Researcher: The target is a hydrolase from Streptomyces, with this sequence: MTSSFLILHGWQNHRPEGHWQHWLAGRLTGLGHEVVYPQLPDPDHPELDVWLGEFERHLTTPPRPRIVVAHSLATVTWLHALARGLPGLDTVDRTLLVSPVTVVTDHPEIAGFALPPLTGLTPPSPTRIVAGDDDPYCPEGAQAAYGDPLGITAEVLPGAGHLTPDEGYGPWPSVLEWCLDGETRLRAR

The starting design is a 64-residue minibinder: DSEAKLRRLAPFLRYAYRRLIRLMKRLMEAGGGSSEARELMREIMRIMEQMISVMRMIEELMAQ

Computed backbone of the complex, before any changes:
Amino acid sequence: MTSSFLILHGWQNHRPEGHWQHWLAGRLTGLGHEVVYPQLPDPDHPELDVWLGEFERHLTTPPRPRIVVAHSLATVTWLHALARGLPGLDTVDRTLLVSPVTVVTDHPEIAGFALPPLTGLTPPSPTRIVAGDDDPYCPEGAQAAYGDPLGITAEVLPGAGHLTPDEGYGPWPSVLEWCLDGETRLRAR
Amino acid sequence: DSEAKLRRLAPFLRYAYRRLIRLMKRLMEAGGGSSEARELMREIMRIMEQMISVMRMIEELMAQ
């Protein structure tokens, strides 16, 4: 059974071959799935409305994604999409938010991604959060910052940092398993 | 709020420094002129940009 995936990278990401998202896109494509893994515009100096526009375009243009996998600044973009009711978001079957970022205002290049209050927001479909317990971009921890306000139990991976290639996140078998079955709990690589 | 920001920024710089060191070790092991070496150089420049921006912010906060 073929499915459709949208894989969204974060800040300063130029889709390097060593990244788990690049690996994941290749594996899903090799299994015959529809995969969109776009280069988001100007990733070193991103603009929120530009990234939201690209997200909306992918959500509303065939083949429309059934599964969204977002990393880092893309998780913040996804949260803006939720807060604004971005068209097409409610047609996604499930979402994985990896390494969500709380400290966008500490970094001038991404300060424009500052989030509104998240209280009262409900994801339109099953949504998982996975993060390292030592992520410097999320010092409060993903559960307190995002899980609690959204009513989601975050999956915490000890020592995973920001889940980048430098932390060993190239091949990441459990994320592929989850993409295929929707049930597998994320594990450290 | 400024004090809380400073407390977050120092640990970030420590993380970035450790990442920079690991990337430089990989660069030294990569073949000169290889595509891996070029990508590693770009990643190094990106993390250095983050560090510089944070150091400027710390400097501004300390001047207040």
């Amino acid at each position: 059974m073929t499915s459709s995936f949208l894989i969204l990278h974060g800040w300063q990401n130029h889709r390097p071959e060593g990244h788990w998202q690049h690996w994941l896109a290749g594996r899903l494509t090799g299994l015959g799935h529809e995969v969109v893994y776009p280069q988001l515009p100007d990733p070193d100096h991103p603009e929120l409305d530009v990234w939201l526009g690209e997200f909306e375009r992918h959500l509303t243009t065939p083949p429309r994604p059934r599964i969204v996998v977002a990393h880092s600044l893309a998780t913040v973009t996804w949260l803006h999409a939720l807060a604004r009711g971005l068209p097409g978001l409610d047609t996604v079957d499930r979402t994985l938010l990896v390494s969500p970022v709380t400290v966008v205002t500490d970094h001038p290049e991404i300060a424009g991604f500052a989030l509104p209050p998240l209280t009262g927001l409900t994801p339109p479909s099953p949504t998982r959060i996975v993060a390292g317990d030592d992520d410097p971009y999320c010092p409060e921890g993903a559960q307190a910052a995002y899980g609690d306000p959204l009513g989601i139990t975050a999956e915490v991976l000890p020592g995973a940092g920001h889940l980048t290639p430098d932390e060993g996140y190239g091949p990441w078998p459990s994320v592929l398993e989850w993409c295929l079955d929707g049930e597998t709990r994320l594990r450290a690589r | 709020d400024s004090e809380a920001k400073l407390r977050r920024l120092a640990p970030f710089l420590r993380y970035a420094y450790r990442r920079l060191i690991r990337l430089m070790k990989r660069l030294m092991e990569a073949g000169g002129g290889s595509s891996e070496a070029r990508e590693l150089m770009r990643e190094i420049m990106r993390i250095m940009e983050q560090m510089i921006s944070v150091m400027r912010m710390i400097e501004e906060l300390m001047a207040q």

Where do they meet?

Modeller: Every structure and outcome here is inferred by computation rather than measured. On the binder's first helix, R8 and L9 meet target D106, F12 lies against target H107 and Y137, Y15 reaches target P136 and E167, and R22 pairs with target D166. On its second helix, R46 engages target Q12, H14 and D44, Q50 meets target W11, Q12 and Y137, and S53 and M57 rest on target P108.

Researcher: Call the best design so far the template. In the first trial, how is binding affected by the binder substitutions F12M, E36R and Q50D?

Modeller: Very negatively, in the prediction. The variant has no reliable placement, so its contacts are unknown. Binder Q50 hydrogen-bonds to target Q12 and Y137, and a shorter, charged aspartate may suit that partly aromatic spot poorly, but the three substitutions cannot be separated.

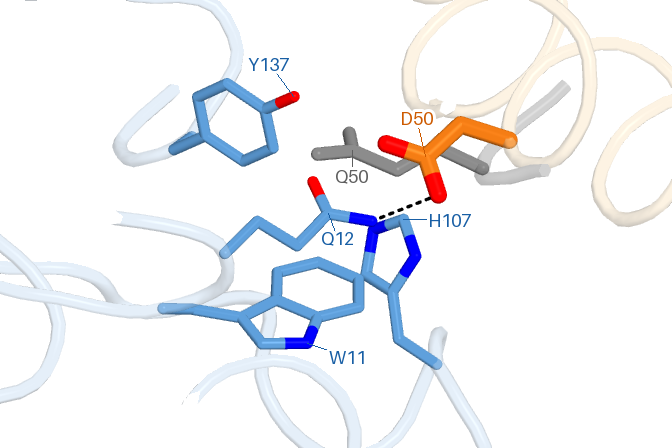
Q50D near target W11, Q12, H107 and Y137, with the old side chain gray, the new one orange and target residues blue. The close-ups each come from a single predicted structure, whose polar contacts are dashed; only those that persist from model to model count as bonds in the text.

Researcher: How should the R19K, E36R variant rank against the template?

Modeller: Above it in predicted binding, so it becomes the template. Binder R19, on the first helix, only grazes target D166, whereas lysine settles against that acidic residue. Binder position 36 has no lasting contact before or after. Lysine is the likelier contributor, though neither substitution is tested alone.

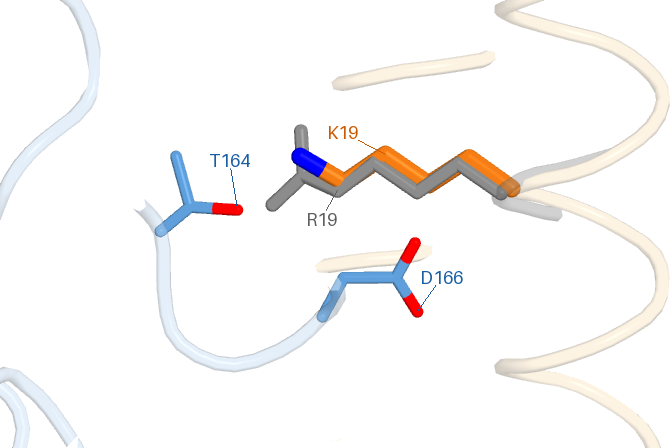
R19K beside target T164 and D166.

Researcher: I'm deciding whether to order the F12M, R14D variant. Does it bind better or worse?

Modeller: Far worse, as modelled, and the contacts don't clearly say why. Binder M12 keeps the phenylalanine's contacts with target H107 and Y137 and adds P136, while binder position 14 stays off the interface. Elsewhere, binder R46 loses its salt bridge to target D44. Swapping arginine for aspartate might be unfavorable near so acidic a site.

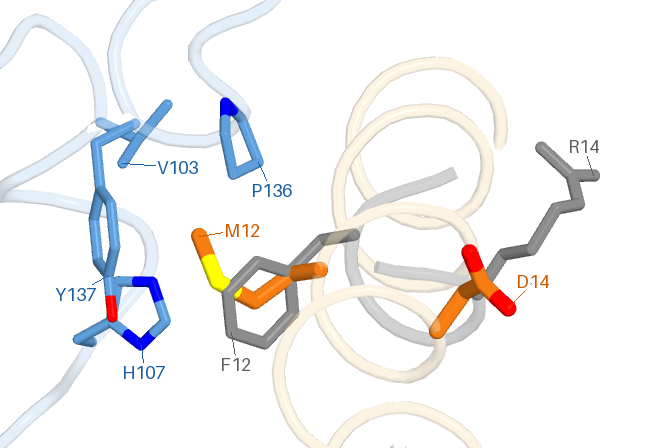
F12M and R14D, with target V103, H107, P136 and Y137.

Researcher: Does R46P strengthen binding?

Modeller: No, predicted binding gets much weaker. Proline still touches target Q12 and D44, but the arginine's salt bridge to D44, hydrogen bond to H14 and backbone hydrogen bond to Q12 disappear. Binder Q50 and S53 also lose packing. Proline lacks an amide hydrogen and tends to distort helices, so the damage probably spreads along the second helix.

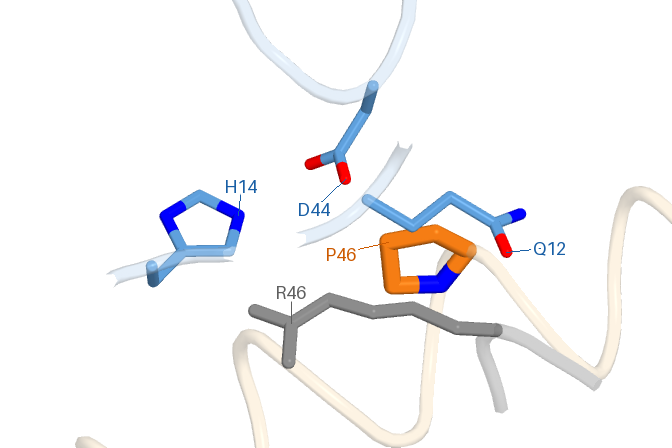
R46P beside target Q12, H14 and D44.

Researcher: Would K5N with Y15G make the binder better?

Modeller: Probably not; it looks far worse, with no dependable pose predicted. In the template, binder K5 forms a salt bridge with target D106, while binder Y15 lies on target P136 and hydrogen-bonds to E167. Asparagine removes the charge, and glycine removes the ring and favors helix less. Either could contribute.

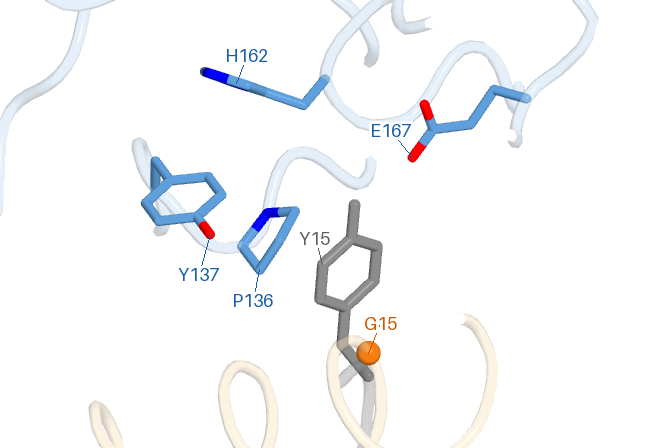
Y15G, laid onto the earlier design's pose, with target P136, Y137, H162 and E167.

Researcher: How is binding affected by F12M, A16L and M57Q together?

Modeller: Positively, by the prediction, and all three enter the template. Binder M12 adds target P136 to its contacts with H107 and Y137, and binder L16 just reaches Y137, which alanine does not. Binder Q57 trades methionine's packing against target D106 and P108 for a hydrogen bond to the D106 backbone. Binder K19 gains a salt bridge to target D166, while binder S53 loses its contacts. F12M also appears in two much poorer variants, so its companions evidently matter.

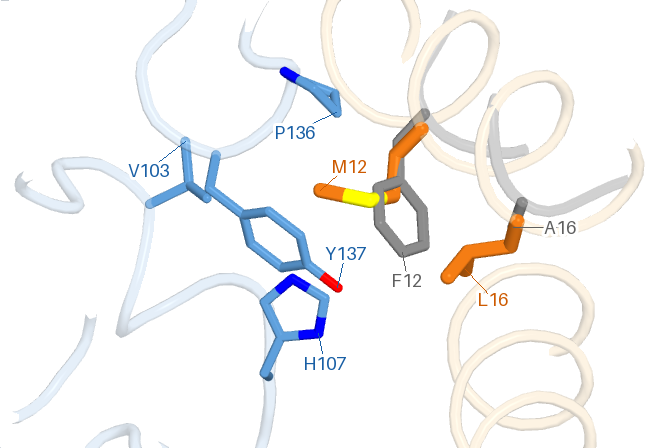
F12M and A16L, with target V103, H107, P136 and Y137.

Researcher: Where does the M12L, E43S, R46M variant rank?

Modeller: Below the template in computed binding. Binder L12 holds target P136 and Y137 but loses H107. Binder M46 keeps only packing against target Q12, giving up the arginine's hydrogen bonds and its salt bridge to target D44. Binder position 43 makes no stable contact either way. The losses at 12 and 46 are both plausible causes.

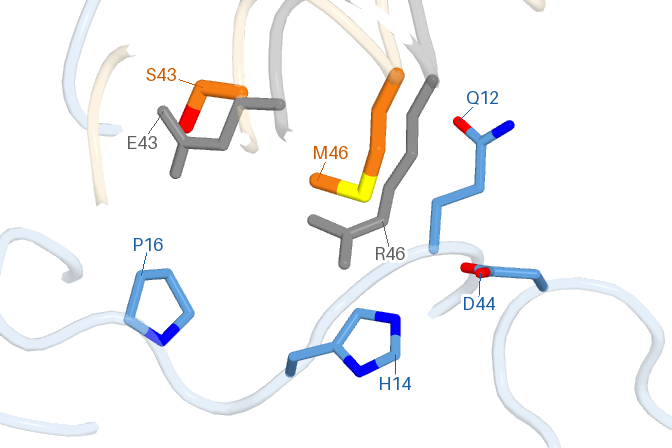
R46M and E43S, with target Q12, H14, P16 and D44.

Researcher: Suppose I order Y15L with E39Y. Is that a better or worse binder?

Modeller: Much worse; predicted binding drops and no trustworthy pose emerges. Leucine cannot reproduce binder Y15's hydrogen bond to target E167, nor offer a flat ring to target P136. Binder E39 has no steady contact to lose. Suspicion again falls on removing Y15, although the new tyrosine could do its own harm.

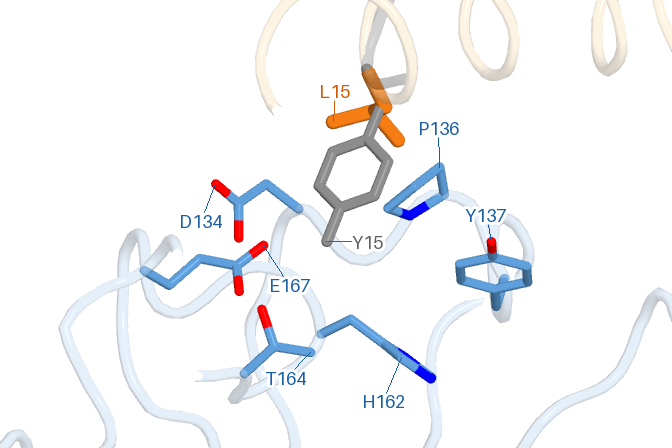
Y15L, laid onto the earlier design's pose, with target D134, P136, Y137, H162, T164 and E167.

Researcher: Do R46L and Q57R strengthen binding?

Modeller: No, modelled binding stays about the same, and the template stands. Binder L46 loses target H14 and D44 but retains packing and the backbone hydrogen bond with Q12, a bond that proline and methionine both lose. Binder R57 only brushes target D106, while binder K5 gains a salt bridge there. Arginine at 46 thus seems replaceable in this combination, perhaps because the backbone bond survives or other contacts compensate.

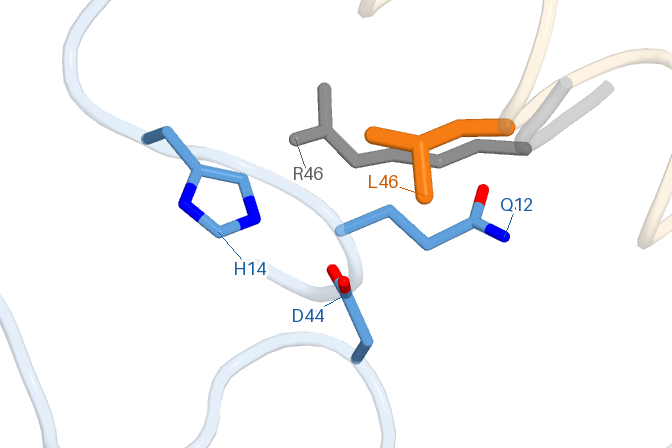
R46L beside target Q12, H14 and D44.

Researcher: Would E39V improve the binder?

Modeller: Probably not; the prediction looks unchanged, and the substitution is not kept. Neither side chain at this second-helix position holds on to the target, which may explain the indifference. Binder K19 loses its salt bridge to target D166 at no evident cost.

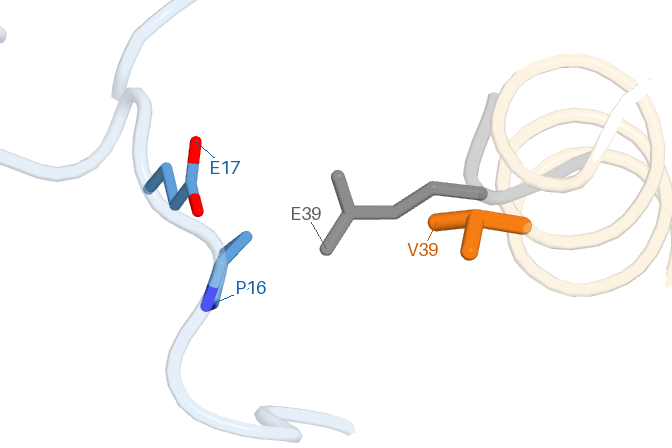
E39V with target P16 and E17.

Researcher: What does L9I do to binding?

Modeller: It lowers predicted binding. Binder L9 rests against target D106, and isoleucine loses that contact, although binder K5 gains packing there. The two side chains are the same size and both hydrophobic, so shape is the likely issue: isoleucine branches closer to the backbone, which changes its reach and suits a helix less well.

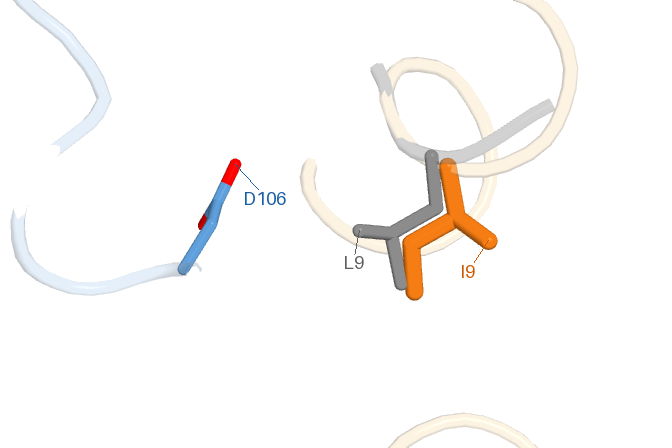
L9I beside target D106.

Researcher: How should Q50F rank against the template?

Modeller: Above it in predicted binding, and it is carried forward. Binder Q50 hydrogen-bonds to target Q12 and Y137; phenylalanine gives up those bonds and nestles among target W11, H107 and Y137. A ring probably fills this aromatic patch better than an amide does. Nearby, binder M12 lets go of target H107, and binder K5 and S53 gain hydrogen bonds to the target's D106 backbone and E109, respectively. Here the gain belongs to a single substitution.

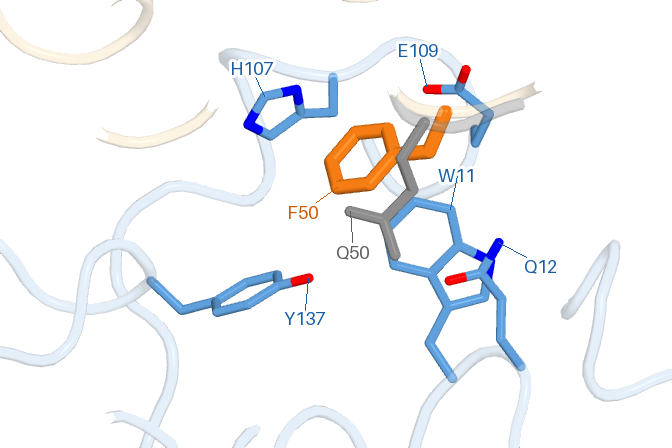
Q50F among target W11, Q12, H107, E109 and Y137.

Researcher: If I order K19S, R22Y and F50L together, should I expect better or worse binding?

Modeller: Expect far worse; the variant has no convincing placement. In the template, binder K19 hydrogen-bonds to target T164 and leans on D166, with which binder R22 forms a salt bridge. The trial strips both positive charges from beside that aspartate and takes the ring out of the aromatic patch, so the blame cannot be apportioned.

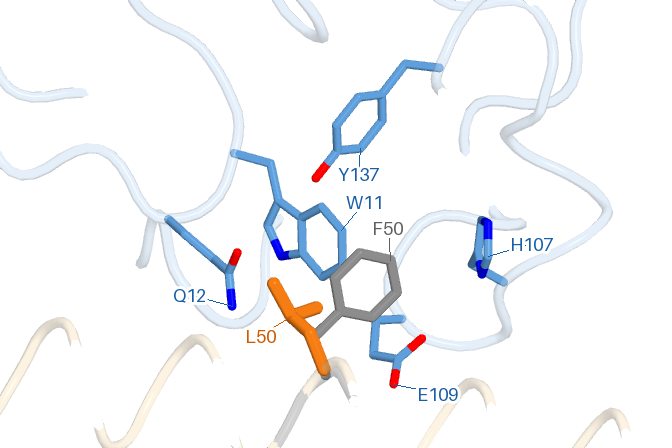
F50L, laid onto the earlier design's pose, with target W11, Q12, H107, E109 and Y137.

Researcher: Does L9R with F50N strengthen binding?

Modeller: No, it is predicted to weaken. Binder L9, which now only skims target H107, becomes an arginine with a salt bridge to target D106, but binder K5 loses its hold there. Binder N50 hydrogen-bonds to target Q12 in place of the aromatic packing, and binder R46 loses its backbone bond to Q12. The new polar contacts apparently do not repay those losses.

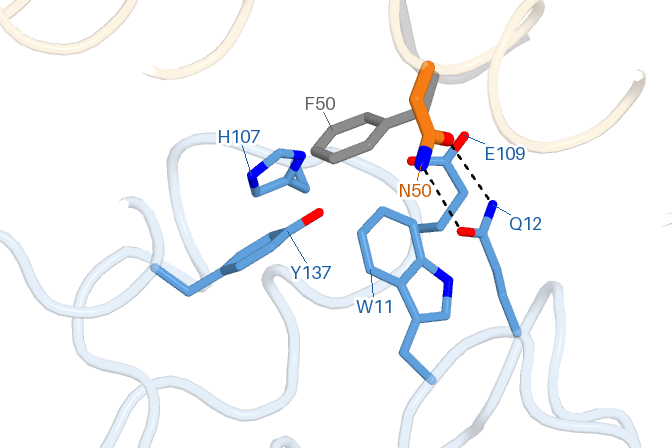
F50N among target W11, Q12, H107, E109 and Y137.

Researcher: Would P11V make the binder better?

Modeller: Probably not; computed binding looks level, so proline stays. Both residues make only glancing contact with target P136, and binder K5 loses its hydrogen bond to the target D106 backbone. Removing a proline often helps a helix, but no benefit shows at this edge of the interface.

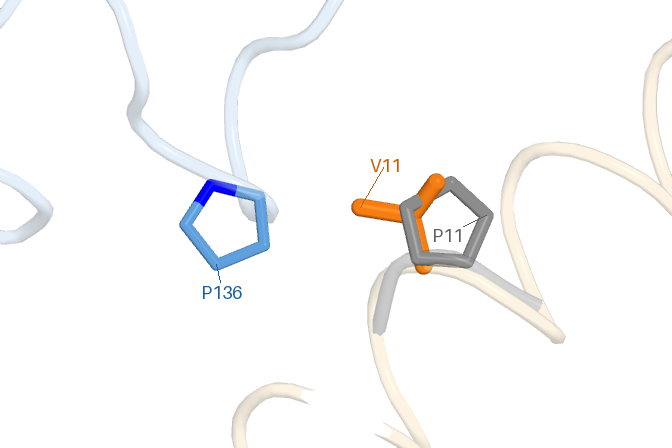
P11V beside target P136.

Researcher: How is binding affected by K5Y, M12D and R22K?

Modeller: Very negatively, as predicted, and the pose is too uncertain to read. Aspartate puts a charge where binder M12 covers target P136 and Y137, and burying a charge is usually costly. Tyrosine also replaces binder K5 at target D106, and lysine changes the geometry of the group binder R22 offers to target D166. M12D is a reasonable suspect, but it is not isolated.

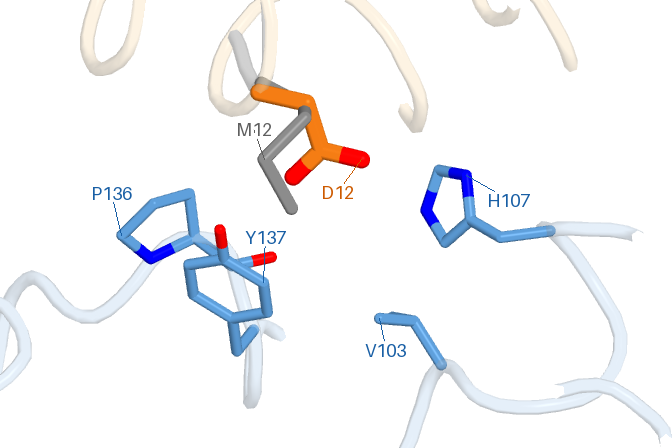
M12D, laid onto the earlier design's pose, with target V103, H107, P136 and Y137.

Researcher: How does the L9H, M12F, Q57D variant rank?

Modeller: Far below the template in modelled binding. Binder H9 scarcely reaches target D106. Binder D57 loses glutamine's hydrogen bond to the D106 backbone and brings a like charge near it. Binder F12 adds target H107, perhaps crowding binder F50, while binder R46 loses its backbone bond to target Q12 and its packing against Q12 and D44. Any of these could contribute.

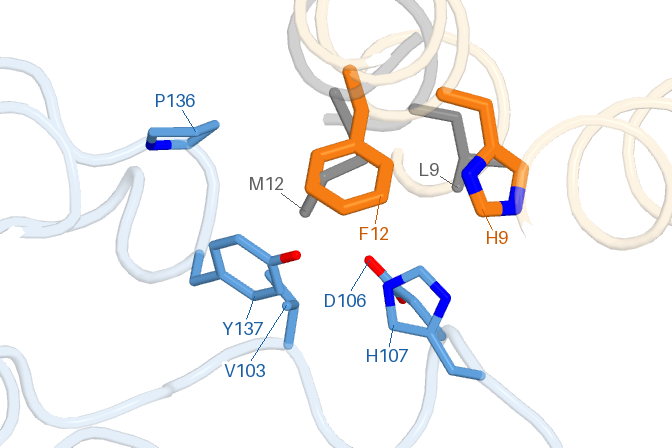
M12F and L9H, with target V103, D106, H107, P136 and Y137.

Researcher: Which design comes out best overall?

Modeller: The template carrying F12M, A16L, R19K, E36R, Q50F and M57Q. It is predicted to bind far better than the start, and its interface is modelled with confidence. Its sequence is: DSEAKLRRLAPMLRYLYRKLIRLMKRLMEAGGGSSRARELMREIMRIMEFMISVMRQIEELMAQ

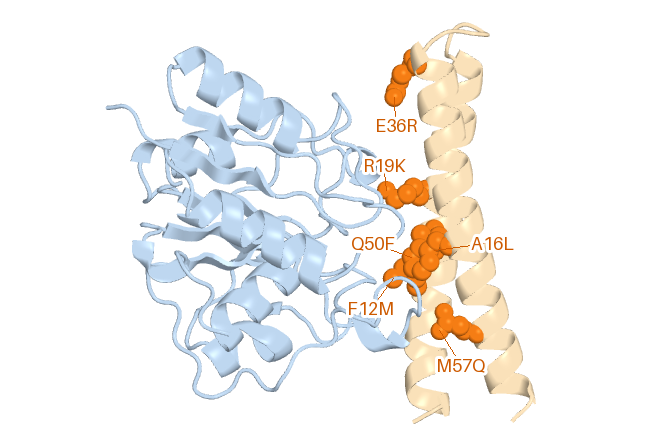
The whole final complex, with the target pale blue, the binder pale orange and side chains that differ from the start as orange spheres.

Researcher: So what does this target want from a binder?

Modeller: The predictions favor nonpolar packing in the middle, with positive and hydrogen-bonding groups around it. The clearest preference is phenylalanine at binder position 50, against target W11, H107 and Y137. Methionine at binder 12 covers target P136 and Y137, and tyrosine at binder 15 spans target P136 and E167, though support for both comes from combined substitutions.

Around them, the best design sets binder K5 and R8 against target D106, binder K19 and R22 against target D166, and binder R46 against target D44, with a backbone hydrogen bond to target Q12. Neutral polar S53 and Q57 on the binder bond to target E109 and the D106 backbone, respectively.

On the binder, the predictions disfavor proline at 46 and isoleucine in place of leucine at 9, while valine at 11 or 39 changes little. Less directly, they argue against removing the rings at 15 and 50, and against adding aspartate: every variant that does so ranks far worse against this acidic site, always alongside other substitutions.